The starting design is a 112-residue nanobody set against an SMI1/KNR4 family protein from Gammaproteobacteria, whose sequence here may cover only one domain.

Target: MKNIIQLWEDNLLPIKDAIYFSNGRSFLCKIMDYPTLHIERNGEFDFSAFYEKNKDEVTDIDKFREIKLANNCYCCVGEGSYGSEGFVAYLDENKNLVWVLYSEESNPFINVSEYIPDIIIVESSSNIRLKININNPMDLELVV

Starting binder: EVQLVESGGGLVQAGGSLRLSCVASGISIDELLVAWYRQPPGNERDWVATIDGGTTYYADSVKGRFTVSRDNAKNTLYLQMNSLEPEDTATYYCWDALRWIWGQGTLVTVSS

This is the structural model for those sequences.
């Protein structure tokens, strides 16, 4: 049985819209384009149970950009194997995963910057922009 | 083309005050995610202050002494700096995080 850290180390992510934390907790979080652009948050789910029933629902990832943050930790962004996927990851100072956001429909995330300490802005190739507090990513917001 | 232009820097004695301006052109300033940064001589740029969604945020080193504000009619972000200390000596920049655009900077020198 693999956890999110093992998948990340293998350059894989689960194909399920969520924020995955290194402590094993996972929270449903989906960027919706219909009827208008918005974010749905549908609570915590059991990653282990999902993975046991959906072992082939993983995507290979490619990193497009990684930046070092003011706190000496890192953020990186990129895509999955399918052209509509994107991810945003927060890594500790040793580049170990702290959390990762996966989106099946965002398109690749291609840009990341630190707006102010602990707040990053990421942008997908389809101009979806998120403002994310790295210490509380569940409060992410779309930026118009 | 979006541009940010800082002004208002100068030489001031410790304990003094200055007001910096950052004028945006090519876009309304309320469509930007701008912040004040500063670069002390020989050091990296450090975040100073931001106003975002009507809420102000400050680095610990400037809390209570600096005030950030925005005037949408003038398309300008302000930084009011009071009780200046020699450690506040730096080139001050405004920066738009969405477009990765820096202004040219304005130099503030605080003499003891």

Residues are numbered sequentially along each chain, not by an antibody scheme. The binder sits across the target strand around Y115, which meets L33 of CDR1, T50 and D52 of CDR2, and W95 and A97 of CDR3. From the framework, Y37 hydrogen-bonds to the backbone of target Y115, and W47 covers target I116 and P117. Binder D52 also forms a salt bridge with target K131. Further along CDR3, L98 touches target V143, R99 lies near the like-charged target R129, and W100 rests against target R65 and S113. All structures and binding effects described here come from computation, not experiment.

## Mutant 1: position 98

With L to R at position 98, in CDR3, the modelled interaction gets stronger. Leucine touches only target V143, whereas arginine lies along V143 and V144 and hydrogen-bonds to the V144 backbone. Its own backbone bonds to target R129. Elsewhere, binder D52 trades its salt bridge for a hydrogen bond to target Y115, and binder A97 loses contact with that tyrosine. A long side chain with a polar tip plausibly suits the target's chain end, which offers both nonpolar surface and backbone oxygens. This mutant becomes the template, the design on which further replacements are made.

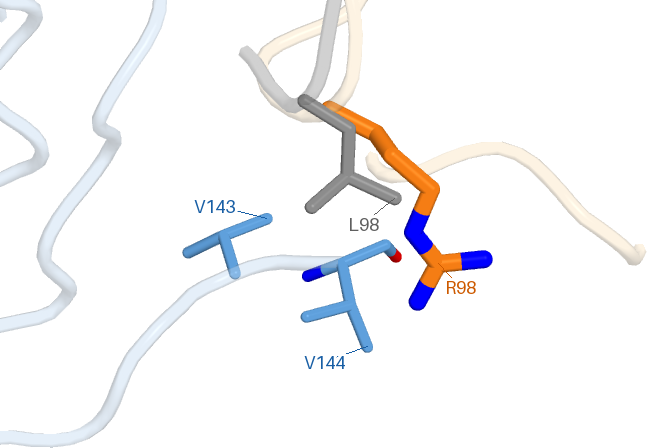
L to R at position 98 near target V143 and V144, with the old binder laid onto the new pose, the old side chain gray, the new one orange and target residues blue. Only one of the repeated predictions is pictured each time, with dashes for its possible hydrogen bonds; some don't hold up in repeat predictions, and the text doesn't count them.

## Mutant 2: position 33

L to F at position 33, in CDR1, is predicted to bind worse. Phenylalanine keeps leucine's contact with target Y115 and adds V143, while binder A97 returns to Y115. These extra contacts do not explain the loss, though a rigid ring may fit less comfortably here. The template keeps L33.

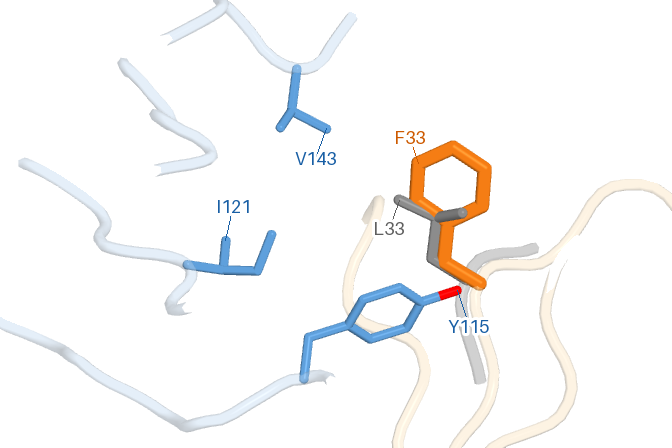
L to F at position 33, beside target Y115, I121 and V143.

## Mutant 3: position 100

W to Y at position 100, in CDR3, is expected to help. In the template, tryptophan spreads over target N111 to S113 and I121 to E123 without hydrogen bonding. Tyrosine stays against N111, I121 and E123 and adds hydrogen bonds to the backbone of V112 and S113 and to the S113 side chain. Binder A97 regains target Y115, while R98 loses its backbone bond to target R129. The likely advantage is a ring that covers the strands while its hydroxyl satisfies their polar groups. Y100 joins the template.

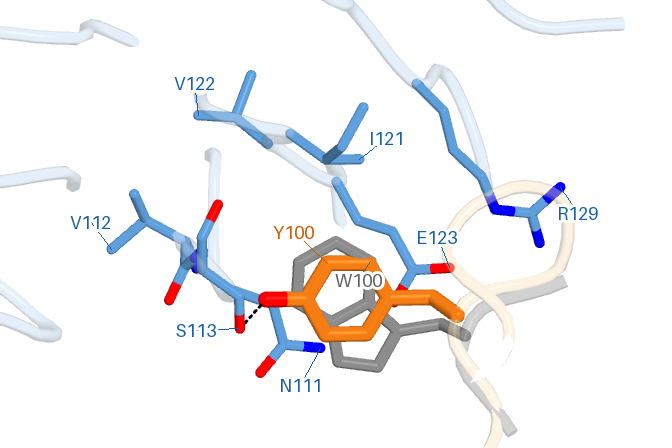
W to Y at position 100, among target N111 to S113, I121 to E123 and R129.

## Mutant 4: position 100

Y to N at position 100 makes the modelled interaction far weaker. The mutant cannot be placed reliably, so its contacts are unknown. Asparagine can hydrogen-bond, but is probably too short to reach target V112 and S113 while covering I121 as tyrosine does. Y100 stays.

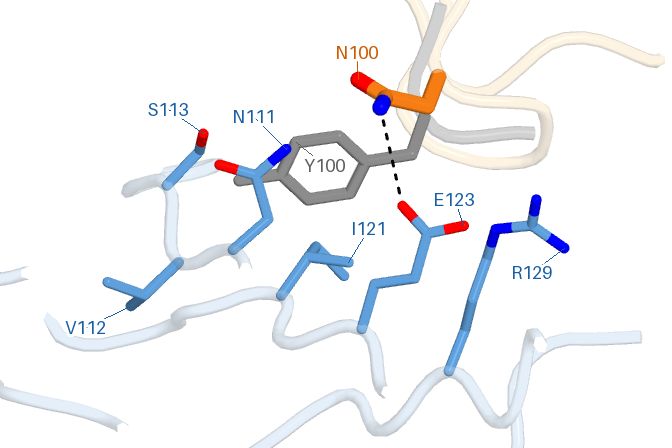
Y to N at position 100, with target N111, V112, S113 and I121.

## Mutant 5: position 57

Y to F at position 57, in CDR2, is expected to hurt. Both rings lie against target I116 and P117, so the contacts offer no reason why removing the hydroxyl should matter. The template retains Y57.

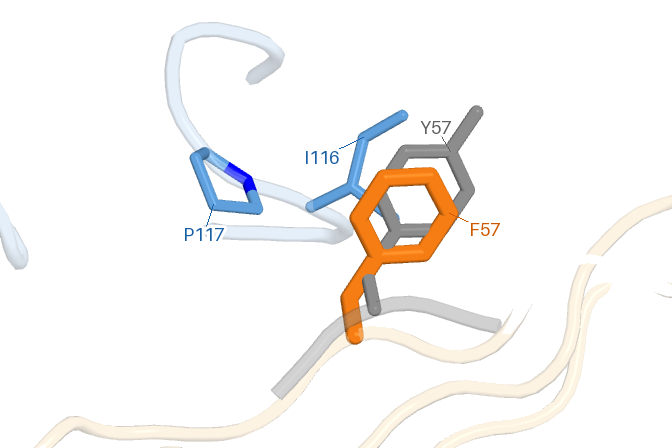
Y to F at position 57, next to target I116 and P117.

## Mutant 6: positions 33 and 34

The mutant combining L to M at position 33 and V to I at position 34, both in CDR1, is predicted to bind better. Methionine meets target Y115 as leucine does, and residue 34 only grazes that tyrosine in either form. Binder A97 loses a contact with target I121. Flexible methionine may settle more easily against the ring, but the contacts show no clear gain, and neither replacement can be credited alone. Both enter the template.

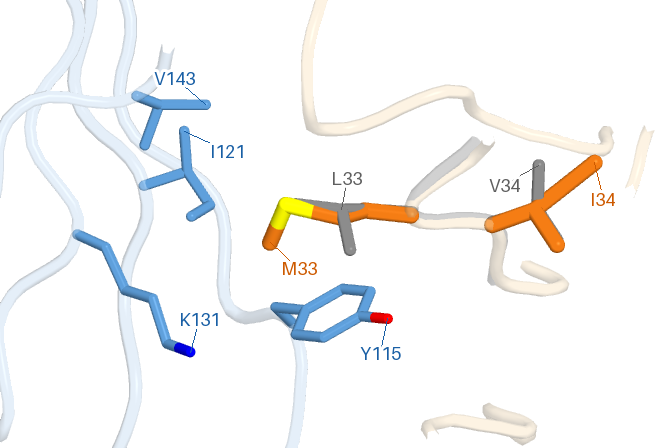
L to M at position 33 and V to I at position 34, with target Y115, I121, K131 and V143.

## Mutant 7: positions 33 and 100

When M to D at position 33 accompanies Y to W at position 100, the modelled interaction gets much weaker. Aspartate still touches target Y115 and gains a salt bridge with K131. Tryptophan covers the strands but gives up tyrosine's hydrogen bonds to target V112 and S113. Mutant 3 suggests that tryptophan bears some of the cost. A charge against Y115 may add to it, but the two effects cannot be separated. Neither replacement is kept.

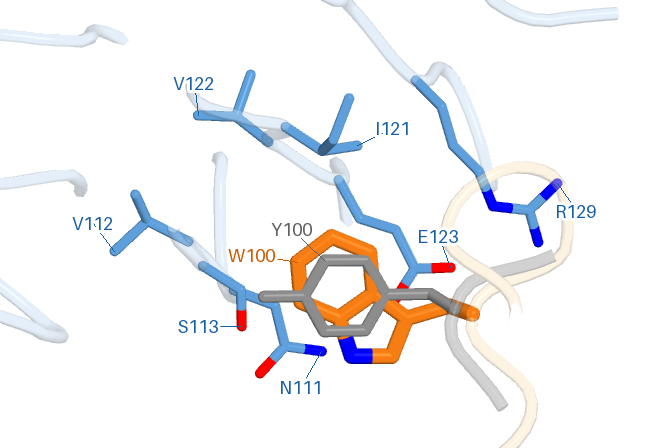
Y to W at position 100, over target N111 to S113 and I121 to E123.

## Mutant 8: position 33

M to V at position 33 is expected to hurt badly. No dependable bound arrangement emerges to compare with methionine's contact on target Y115. Valine is shorter and branches next to the backbone, which may keep it from fitting against that ring. M33 remains.

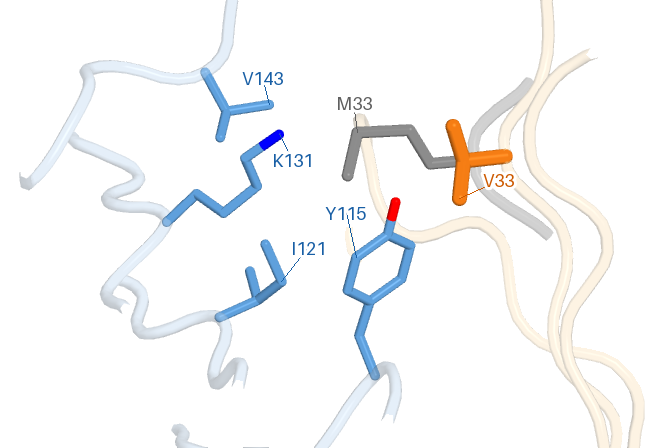
M to V at position 33, near target Y115, I121, K131 and V143.

## Mutant 9: position 100

With Y to R at position 100, the nanobody is predicted to bind far worse. Its position on the target is too uncertain to assign contacts. Arginine lacks the ring that tyrosine lays against target I121, and its charge could be unwelcome near target R129, despite the acidic E123 nearby. The template is unchanged.

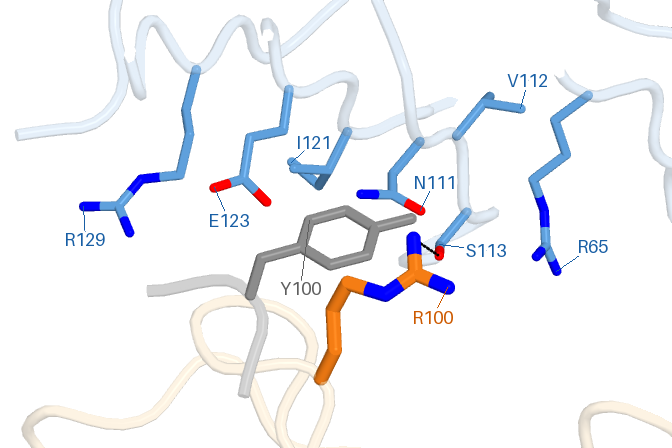
Y to R at position 100, with target R65, N111 to S113, I121, E123 and R129.

## Mutant 10: position 50

T to H at position 50, in CDR2, greatly weakens the modelled interaction. Histidine still touches target Y115 and I116 but loses threonine's hydrogen bond to the Y115 backbone. Binder W47 and D52 also lose their hydrogen bonds to that residue, and binder Y37 switches from the backbone of target E114 to that of Y115. A new contact from binder M33 to target I121 and a restored salt bridge from D52 to target K131 do not compensate. The larger ring seems to disturb the bonding along the strand, and T50 stays.

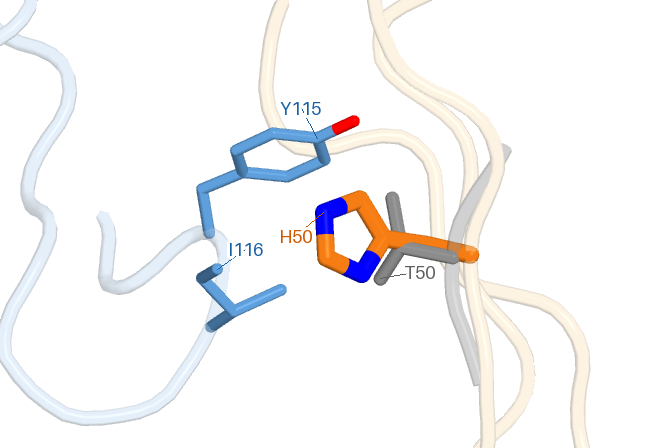
T to H at position 50 beside target Y115 and I116, with the old binder laid onto the new pose.

## Mutant 11: position 33

M to I at position 33 is predicted to bind much worse. The complex is too uncertain to show what becomes of the contact with target Y115. Isoleucine is about the size of leucine and methionine but branches like valine, which points to shape as the problem. The template keeps M33.

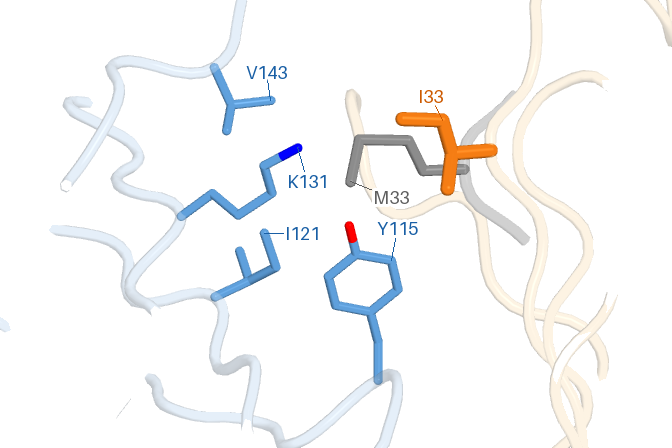
M to I at position 33, alongside target Y115, I121, K131 and V143.

## Mutant 12: position 100

Y to I at position 100 is expected to hurt severely. Isoleucine touches only target E123 and R129, losing tyrosine's contacts with N111, V112 and I121 and all its hydrogen bonds. Nonpolar bulk alone appears insufficient here, and the replacement is dropped.

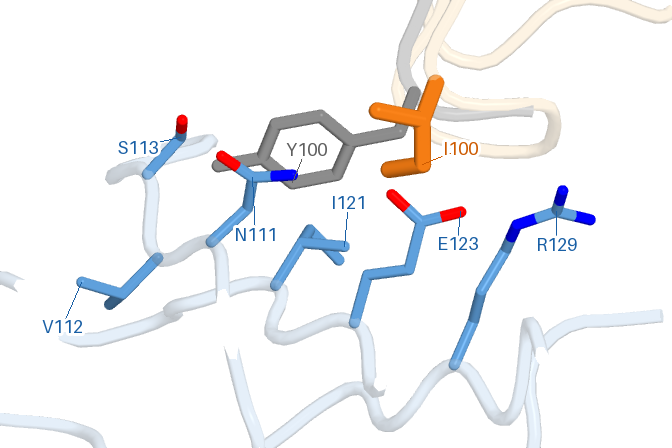
Y to I at position 100, with target N111 to S113, I121, E123 and R129.

## Mutant 13: position 100

After Y to H at position 100, the modelled interaction is far weaker. No trustworthy placement is found. Histidine is both aromatic and polar, but its smaller ring presumably cannot reach target V112 and S113 as tyrosine does. Y100 is retained.

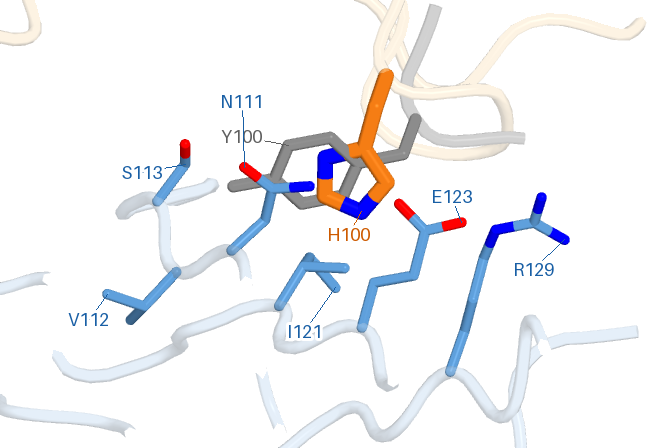
Y to H at position 100, near target V112, S113, I121 and E123.

## Mutant 14: position 98

R to H at position 98 is predicted to bind worse. Both residues lie against target V143 and V144, hydrogen-bond to the V144 backbone and make the backbone bond to target R129, which is present again in this template. The contacts leave the difference unexplained, although arginine's positive charge may better suit the end of the target chain. R98 stays.

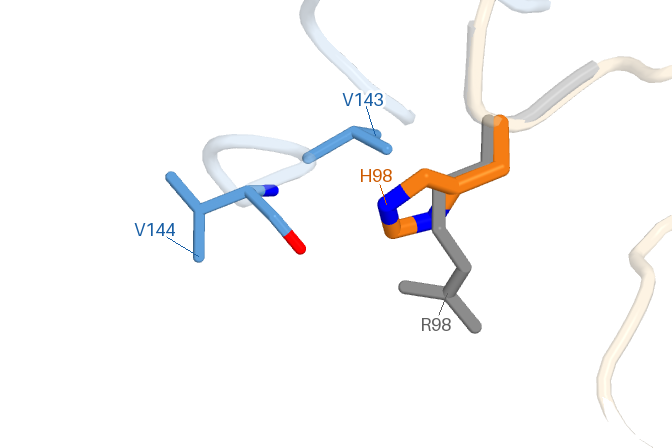
R to H at position 98, beside target V143 and V144.

## Mutant 15: positions 57 and 100

Together, Y to M at position 57 and Y to T at position 100 are expected to hurt greatly. The mutant has no reliable bound structure. It lacks both the ring that covers target I116 and P117 and the tyrosine that bonds to target V112 and S113, and either loss could contribute. Neither replacement is carried forward.

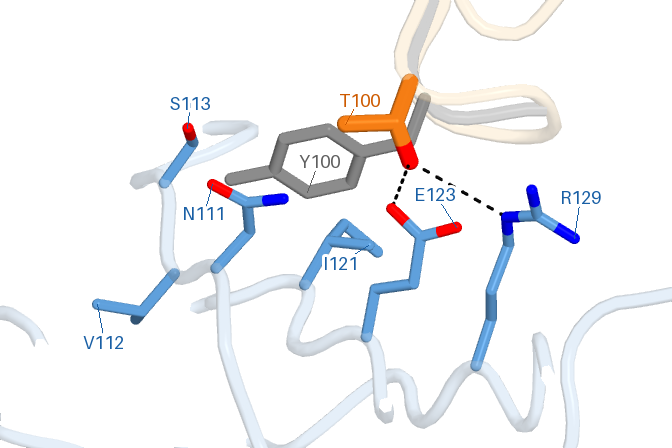
Y to T at position 100, with target N111 to S113, I121 and E123.

## Mutant 16: position 100

Y to E at position 100 weakens the modelled interaction. Tyrosine's surface contacts and hydrogen bonds disappear, and glutamate puts a negative charge near target E123, where repulsion is likely. The contacts do not explain why this costs less than asparagine, arginine, isoleucine or histidine. The template keeps Y100.

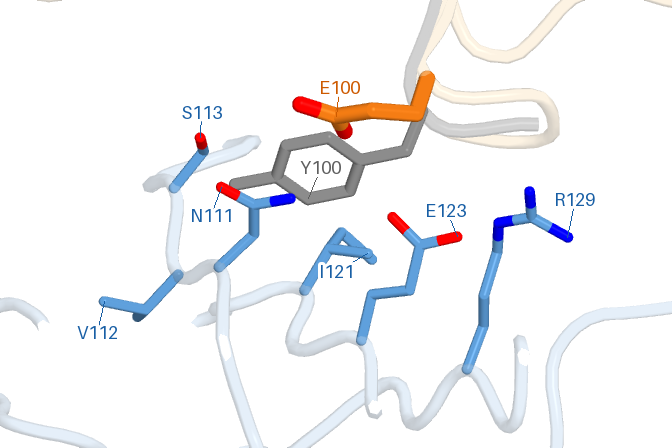
Y to E at position 100, among target S113, I121, E123 and R129.

## The resulting design

The best design is mutant 6, which is predicted to bind far better than the start and has a confidently modelled interface. It carries L to M at position 33, V to I at position 34, L to R at position 98 and W to Y at position 100.

Final binder: EVQLVESGGGLVQAGGSLRLSCVASGISIDELMIAWYRQPPGNERDWVATIDGGTTYYADSVKGRFTVSRDNAKNTLYLQMNSLEPEDTATYYCWDARRYIWGQGTLVTVSS

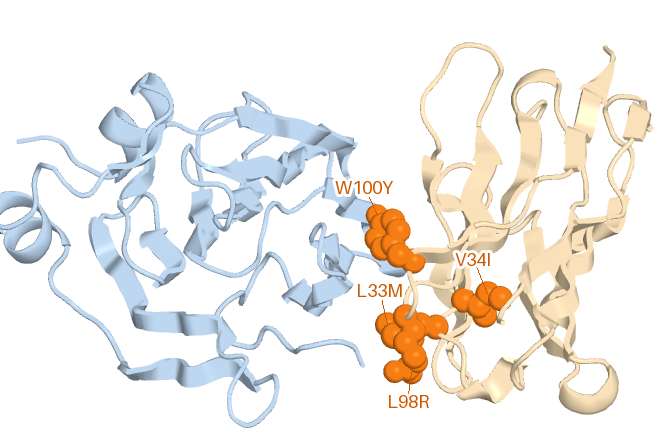
The whole final complex, with the target pale blue, the binder pale orange and the side chains that differ from the start as orange spheres.

The predictions favor a binder that surrounds target Y115 and hydrogen-bonds along its strand. Binder Y37, W47 and T50 bond to that backbone, while M33, D52, W95 and A97 gather around the tyrosine. Position 50 does much better with small, polar threonine than with histidine. At position 33, the preference appears to be a flexible nonpolar side chain, with methionine, tested alongside I34, faring best. Valine and isoleucine are strongly disfavored there and phenylalanine is also a step back.

Around this core, the predictions favor tyrosine at binder position 100, whose ring covers target I121 while it bonds to V112 and S113. Every alternative tried there, whether larger, smaller or charged, fares worse. They also favor arginine over leucine or histidine at position 98, facing target V143 and V144, and tyrosine over phenylalanine at position 57, facing target I116 and P117. Above all, they argue against giving up hydrogen bonds to the target strand, even when a salt bridge or extra nonpolar contact comes in return.